Q: The target is 4-hydroxy-3-polyprenylbenzoate decarboxylase from Bacillota.

Target sequence: MSKRIAVAVTGASGSIYALRTIQLLKEYGCEVYLVMSEAAIETVKLETCLDFARAVLSKVDGIFDNKDIGCSLASGSFQLDALLVIPCSVNTVGMLHSSLANTLIGRCAVVAQKEKRQIVLVPREMPMTALTLKQLYELSMLGMDICIASPGFYSKPATMNELIDHVVSKVLNILGIKNNLIPEWNRRFIE

Starting nanobody, numbered sequentially along the chain: EVQLLESGGGLVQPGGSLRLSCAASGRISFILSMAWFRQAPGKERELVSEIDRFVGPRYADSVKGRFTISRDNSKNTLYLQMNSLKPEDTAVYYCNAQVWIGVEAEAYWGQGTLVTVSS

The two are predicted to dock like this:
């Protein structure tokens, strides 16, 4: 099912989750409209294969400046199915919790709430403070989907990519995008 | 509208140095890459050096070790430090940028700046 998704990439560790999700969204025929914080640009450079990052990011359907809160992506009339924040930094959790809209990411979140669009947050943080946990709880009570980047090992992943795909598969499922990235769990007990 | 403005060209003796600048202005969402190209009289335009937001700088073999590309993202300005200049470096040097403006991705070119290396 084709969807129009705004993807906000923020400065938490886990840039590979963002890149892999964007890659798959494009492969599944979705439109992807990208906003990166400055911290996210640095984290991508530090954590990922830069040729892969460039290849994935060159295929998105738009890239918007996080400082341009007046751009078309910030309009309710720009039709989007979802806002995905991946990874979602602790700073971004606090910004969203306070309805702070002085950046495009914050503005998009306010617009998505007003338009009743799905908002998916993928936090990556360890350990978490009580304040961060409270903020995530309250954001969840406001209807945001909280998908913590905490991959499981039950499928006995043989590669880093399989481990990454545990998180990415869950993100895609939450967005309503069917995928076969992770084998069915019951196959372990048969083998 | 996005505009690229080059400066720093001129006449220099062999072995000399020049520093080119290219300032990008206008409404810009994201500059993925910036590059210097050159065109000598009677020749096709050729890539001299490129710097990407993510991937490090690349250089034509003919300029490696002599030219250094850099960019200042806060000023949207591209630089080319040209050392040990040779007569064969004589050309019009053009700035190029791969730019996103929301949903539009376009390449932009400057007007060029002339570099003449001659004794």
């Amino acid at each position: 099912m084709s969807k129009r998704i705004a993807v906000a990439v923020t400065g938490a560790s886990g840039s590979i989750y963002a890149l892999r999700t964007i890659q798959l969204l494009k492969e599944y025929g979705c439109e992807v409209y990208l906003v990166m914080s400055e911290a996210a640009i640095e984290t991508v450079k530090l954590e990922t294969c830069l040729d892969f990052a460039r290849a994935v990011l060159s295929k998105v359907d738009g890239i918007f400046d996080n400082k341009d809160i007046g751009c078309s992506l910030a309009s309710g009339s720009f039709q989007l199915d979802a806002l995905l924040v991946i990874p979602c930094s602790v700073n971004t959790v606090g910004m969203l919790h306070s309805s702070l809209a002085n950046t495009l990411i914050g503005r998009c979140a306010v617009v998505a709430q007003k338009e009743k669009r799905q908002i998916v947050l993928v936090p990556r943080e360890m350990p978490m403070t009580a304040l961060t946990l409270k903020q995530l709880y309250e954001l969840s009570m406001l209807g945001m989907d909280i998908c913590i980047a905490s991959p499981g090992f039950y499928s006995k992943p043989a590669t880093m990519n399989e481990l990454i795909d545990h998180v990415v598969s869950k993100v895609l499922n939450i967005l309503g995008i069917k995928n076969n990235l992770i084998p069915e769990w019951n196959r372990r007990f048969i083998e | 509208e996005v505009q690229l403005l080059e400066s720093g060209g001129g006449l220099v003796q062999p072995g000399g140095s020049l520093r080119l600048s290219c300032a990008a202005s206008g409404r810009i969402s994201f500059i993925l890459s910036m590059a210097w190209f050159r065109q000598a009289p009677g020749k096709e335009r050729e890539l001299v050096s490129e710097i990407d937001r993510f991937v490090g700088p690349r250089y034509a073999d003919s300029v490696k070790g002599r030219f250094t590309i850099s960019r200042d993202n806060s000023k949207n300005t591209l630089y080319l430090q040209m050392n040990s200049l040779k007569p064969e470096d004589t050309a019009v040097y053009y700035c190029n940028a791969q730019v996103w403006i929301g949903v539009e991705a376009e390449a932009y070119w400057g007007q060029g700046t002339l570099v003449t290396v001659s004794s």

A: All structures and outcomes here are computed, with effects judged at the modelled interface rather than measured.

Q: Round one mutates the binder with I28T/D52Y. I28 in CDR1 grazes target D65, while D52 in CDR2 lies against target R54 and forms a salt bridge with it. What happens?

A: The variant ranks far worse than the starting design and has no reliable pose. Tyrosine cannot supply the negative charge that pairs with the arginine, a plausible cause, though I28T may contribute.

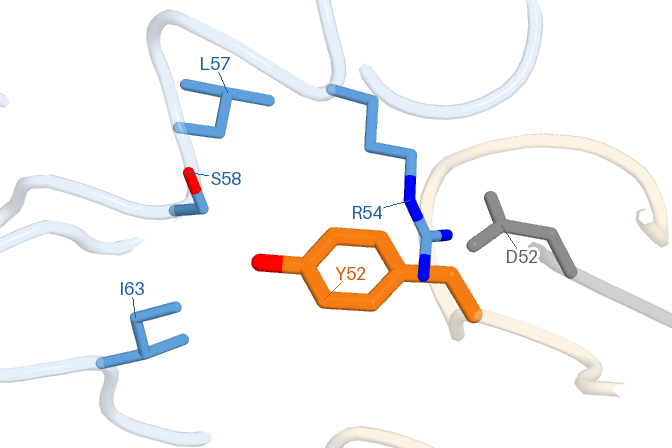
D52Y with target R54, L57, S58 and I63; in close-ups the old side chain is gray, the new one orange and the target blue. Each close-up shows one of several predicted models, with close polar atoms joined by dashes; the text counts only contacts that most of the models share.

Q: What about F30N/F54Q? Binder F30 in CDR1 rests on target I63, and F54 in CDR2 sits against target V44, L50 and L57.

A: The pair is predicted to be very harmful, leaving the binder's placement uncertain. Both rings meet hydrophobic side chains, where smaller, polar amides would probably pack poorly.

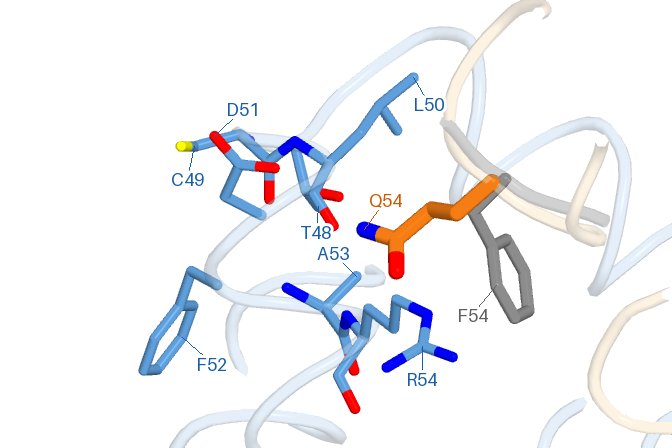
F54Q, laid onto the parent's pose, near target L50, A53 and R54.

Q: R27Y/D52A changes two charged binder residues. R27 in CDR1 forms a salt bridge with target D68, as D52 does with target R54. How does it fare?

A: It ranks worse. Y27 hydrogen-bonds to D68 and lies against it, and A52 still touches R54. Binder F54 also gains target I41, and binder W100 gains target D61. These contacts apparently do not make up for losing both salt bridges.

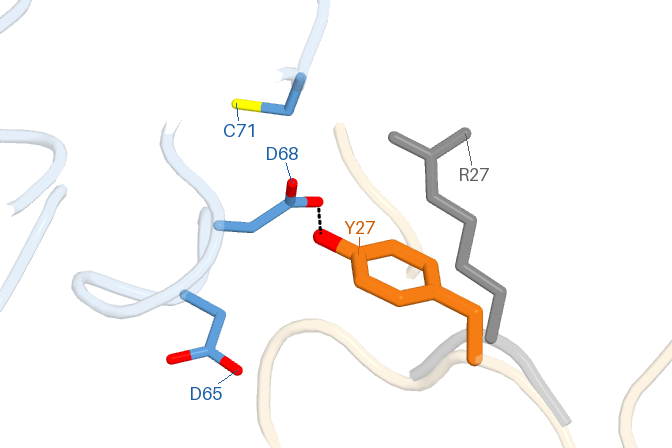
R27Y with target D65, D68 and C71.

Q: And S29L/V103R? Binder S29 in CDR1 hydrogen-bonds to the backbone of target I63 and touches F64. V103 in CDR3 leans on target Y33.

A: This ranks far worse, with no dependable model of the complex. Leucine lacks the hydroxyl for that hydrogen bond, and a long, charged arginine may fit badly beside Y33. Either could be responsible.

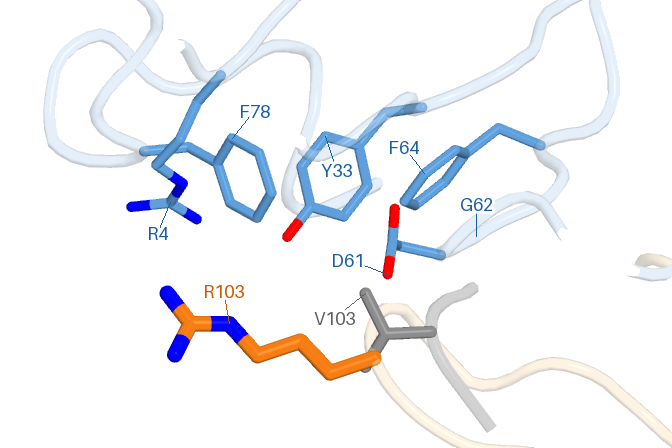
V103R with target residues including Y33, D61 and F64.

Q: In L32V/V55I, binder L32 in CDR1 starts out against target R54, and V55 in CDR2 against target L50. What is the result?

A: The combination is predicted to be helpful and becomes the parent. V32 still meets R54, I55 only brushes target L50 and D51, and binder W100 picks up target D61. A subtle shift in fit is possible, but the contacts offer no clear explanation.

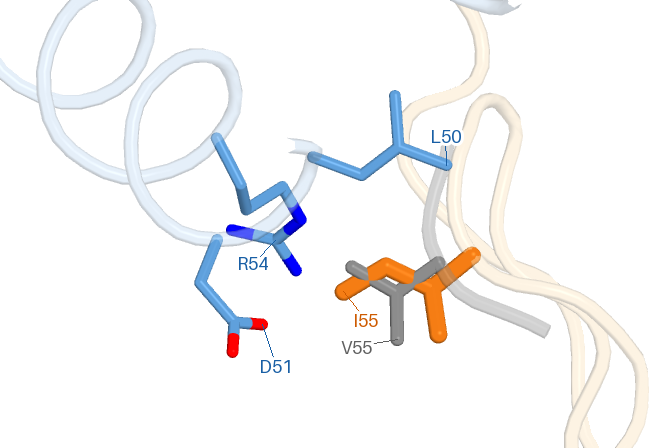
V55I with target L50, D51 and R54.

Q: Next is V103T/A105N, both in CDR3. V103 touches target Y33, whereas A105 has no consistent contact.

A: It ranks better, so both mutations carry forward. T103 stays against Y33, and N105 has no regular partner. Threonine keeps valine's branched shape while adding a hydroxyl, which may suit a partly exposed spot, but neither mutation can be credited alone.

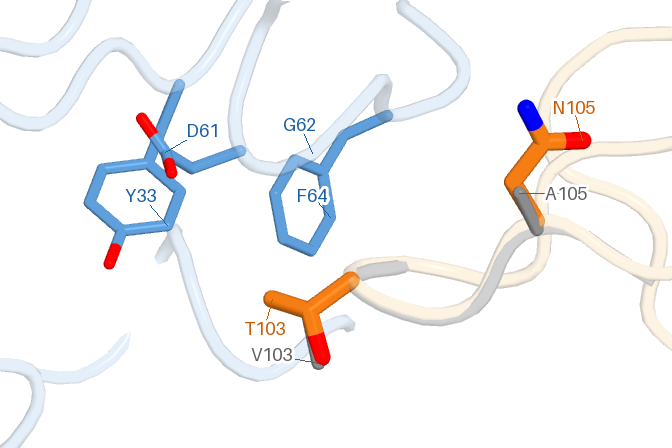
V103T/A105N with target Y33, D61, G62 and F64.

Q: What does R27L/G102Y do? Binder R27 pairs with target D68, and the backbone of G102 in CDR3 hydrogen-bonds to the backbone of target I63.

A: It is predicted to be very harmful, and no convincing pose emerges. Leucine removes the charge facing D68. Glycine lets backbones approach closely, so a tyrosine there may crowd the pairing with I63.

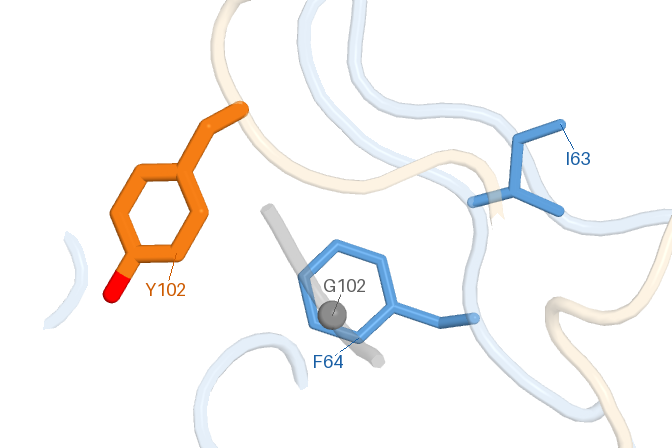
G102Y, laid onto the parent's pose, with target I63 and F64.

Q: R58K/A107N changes one residue in CDR2 and one in CDR3, neither in sustained contact with the target. Does it matter?

A: The pair is predicted to be harmless, ranking about level with the parent, which is kept. Neither new side chain engages the target, presumably why little changes.

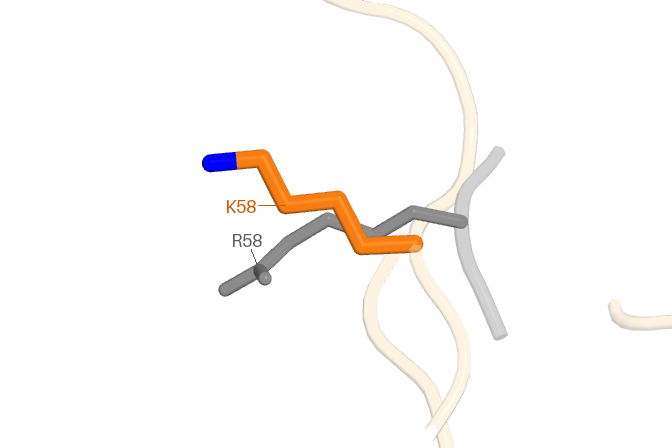
R58K, with no target residue close enough to be drawn.

Q: How about V32I/D52E? In the parent, binder V32 only skims target R54, while D52 presses against that arginine in a salt bridge.

A: The variant ranks worse. E52 retains the salt bridge but loses the close packing, and I32 makes no lasting contact. Charge alone may be insufficient: aspartate's shorter reach could matter too, although V32I clouds that inference.

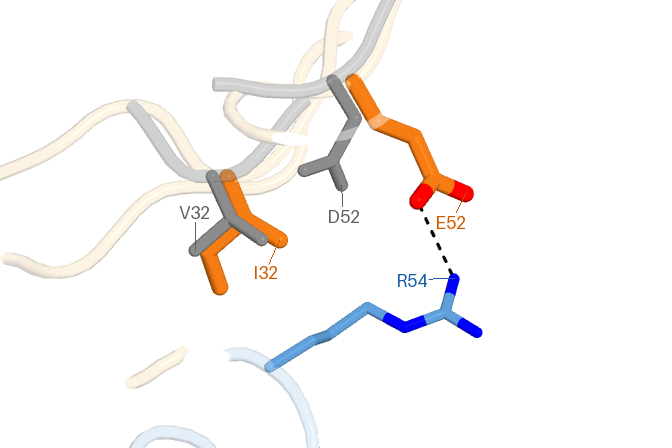
V32I/D52E with target R54.

Q: Then comes F30D/R53L. Binder F30 contacts target M36 and I63. R53 in CDR2 lightly touches target E38, I41 and K45 in this parent's model.

A: These mutations rank far worse, and the binder cannot be placed with confidence. Aspartate puts a charge against hydrophobic residues, which is probably costly, while leucine gives up the positive charge near E38.

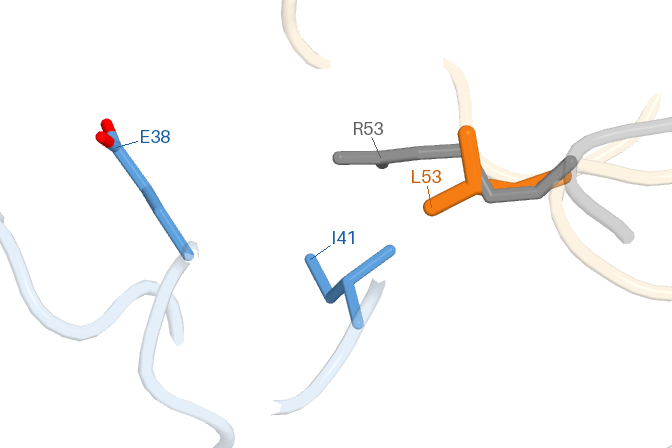
R53L with target E38 and I41.

Q: What follows from F54I/W100Y? Binder F54 lies against target V44, K45, L50 and L57, and W100 in CDR3 covers the target loop from V60 to I63.

A: The prediction is that they are very harmful, with no trustworthy pose. Both replacements keep some hydrophobic character but are smaller, suggesting that at least one site needs its original size and shape.

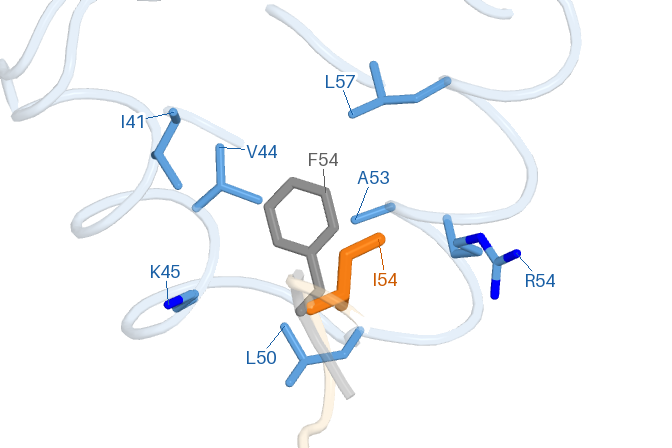
F54I, laid onto the parent's pose, with target residues including V44, K45, L50 and L57.

Q: I55D/P57I alters CDR2. Binder I55 has glancing contact with target L50 and D51, and P57 has no steady partner. How does it rank?

A: It ranks better and is the new parent. D55 settles against target K45 and forms a salt bridge, while binder F54 extends to target I41. I57 stays out of regular contact. Trading a marginal hydrophobic contact for a charge pair is a likely reason, though removing proline could also reshape the loop.

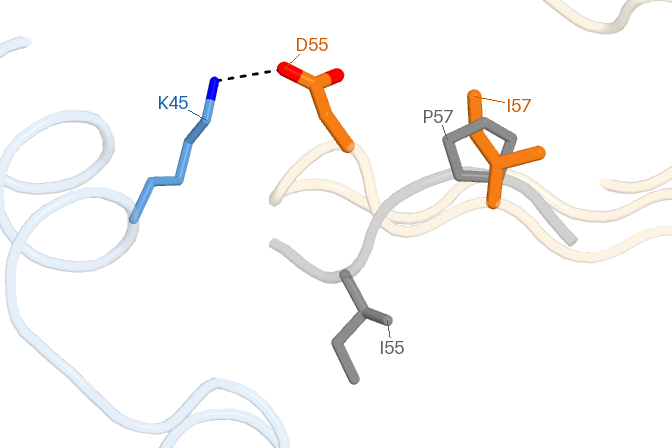
I55D/P57I with target K45, the old binder laid onto the new pose.

Q: F30Y/F54Y adds a hydroxyl to each ring. Binder F30 rests on target I63, and F54 sits among target I41, V44, K45, L50 and L57. What is the effect?

A: It ranks far worse. Y30 keeps I63, but Y54 loses L57, and neighbouring binder R53 loses both its salt bridge with target E38 and its contact with I41. A hydroxyl in this hydrophobic patch may displace CDR2, though a role for F30Y cannot be excluded.

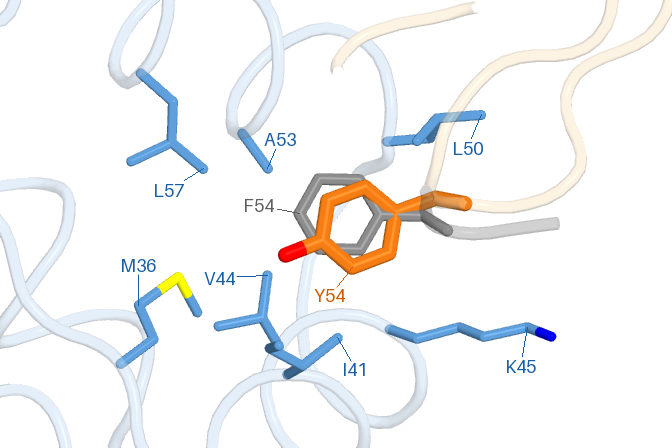
F54Y with target residues including I41, V44, L50 and L57.

Q: And R27F/F54Y? Binder R27 has its salt bridge to target D68, and F54 occupies the same helical patch.

A: This combination is predicted to be very harmful and yields no well-defined pose. Phenylalanine cannot pair with D68's charge. Both variants containing Y54 fare badly, consistent with an unwelcome hydroxyl, but each carries another mutation.

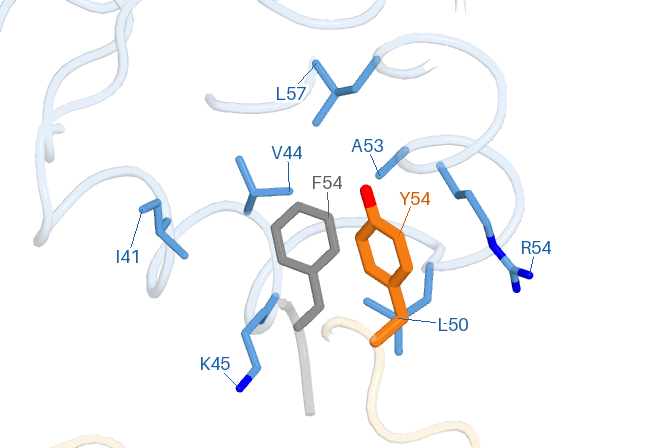
F54Y with target I41, V44, K45, L50, A53, R54 and L57.

Q: What about F54Q/T103W? Binder F54 spans target I41, V44, K45, L50 and L57, while T103 touches target Y33 and F64.

A: It ranks far worse, with the arrangement of the complex unresolved. Glutamine again removes the ring from a hydrophobic surface, and tryptophan, like arginine earlier, may be too large for position 103.

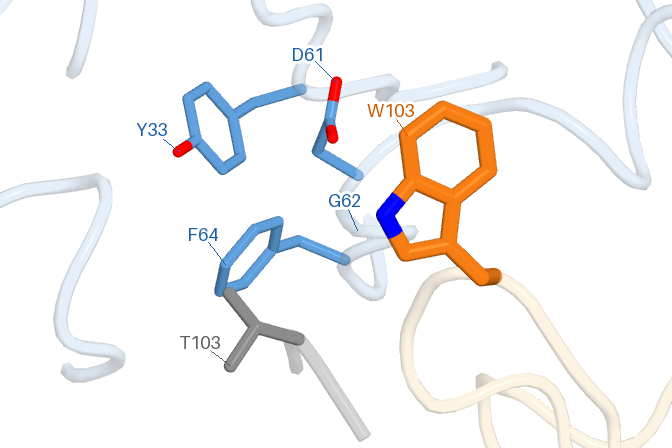
T103W, laid onto the parent's pose, with target Y33, D61, G62 and F64.

Q: Which design is best overall?

A: The parent from round twelve, which carries L32V/V55D/P57I/V103T/A105N relative to the start. It ranks far better than the starting nanobody, and its interface is predicted with confidence.

Final sequence: EVQLLESGGGLVQPGGSLRLSCAASGRISFIVSMAWFRQAPGKERELVSEIDRFDGIRYADSVKGRFTISRDNSKNTLYLQMNSLKPEDTAVYYCNAQVWIGTENEAYWGQGTLVTVSS

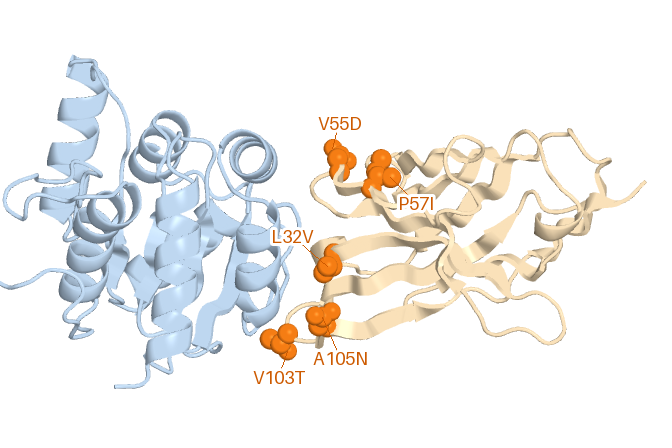
The final complex, with the target pale blue, the binder pale orange and side chains that differ from the start as orange spheres.

Q: What does this target want from a binder?

A: The predictions favor a hydrophobic centre flanked by matched charges, although the paired mutations make each position's role an inference. Binder F54 fills the helical patch of target I41, V44, K45, L50 and L57, and every variant replacing it, whether with glutamine, isoleucine or tyrosine, ranks far worse. F30 and W100 supply further rings against the target loop around I63.

That loop also offers backbone hydrogen bonds, met by binder S29 and G102, where the predictions favor staying small. Position 103 suits a compact side chain such as threonine beside target Y33 and F64.

Around these contacts, the favored design places binder R27 against target D68, binder R53 against target E38, binder D52 against target R54, and binder D55 against target K45. The predictions argue against removing those charges, lengthening D52, making the rings smaller or more polar, and adding bulk at binder positions 29, 102 and 103.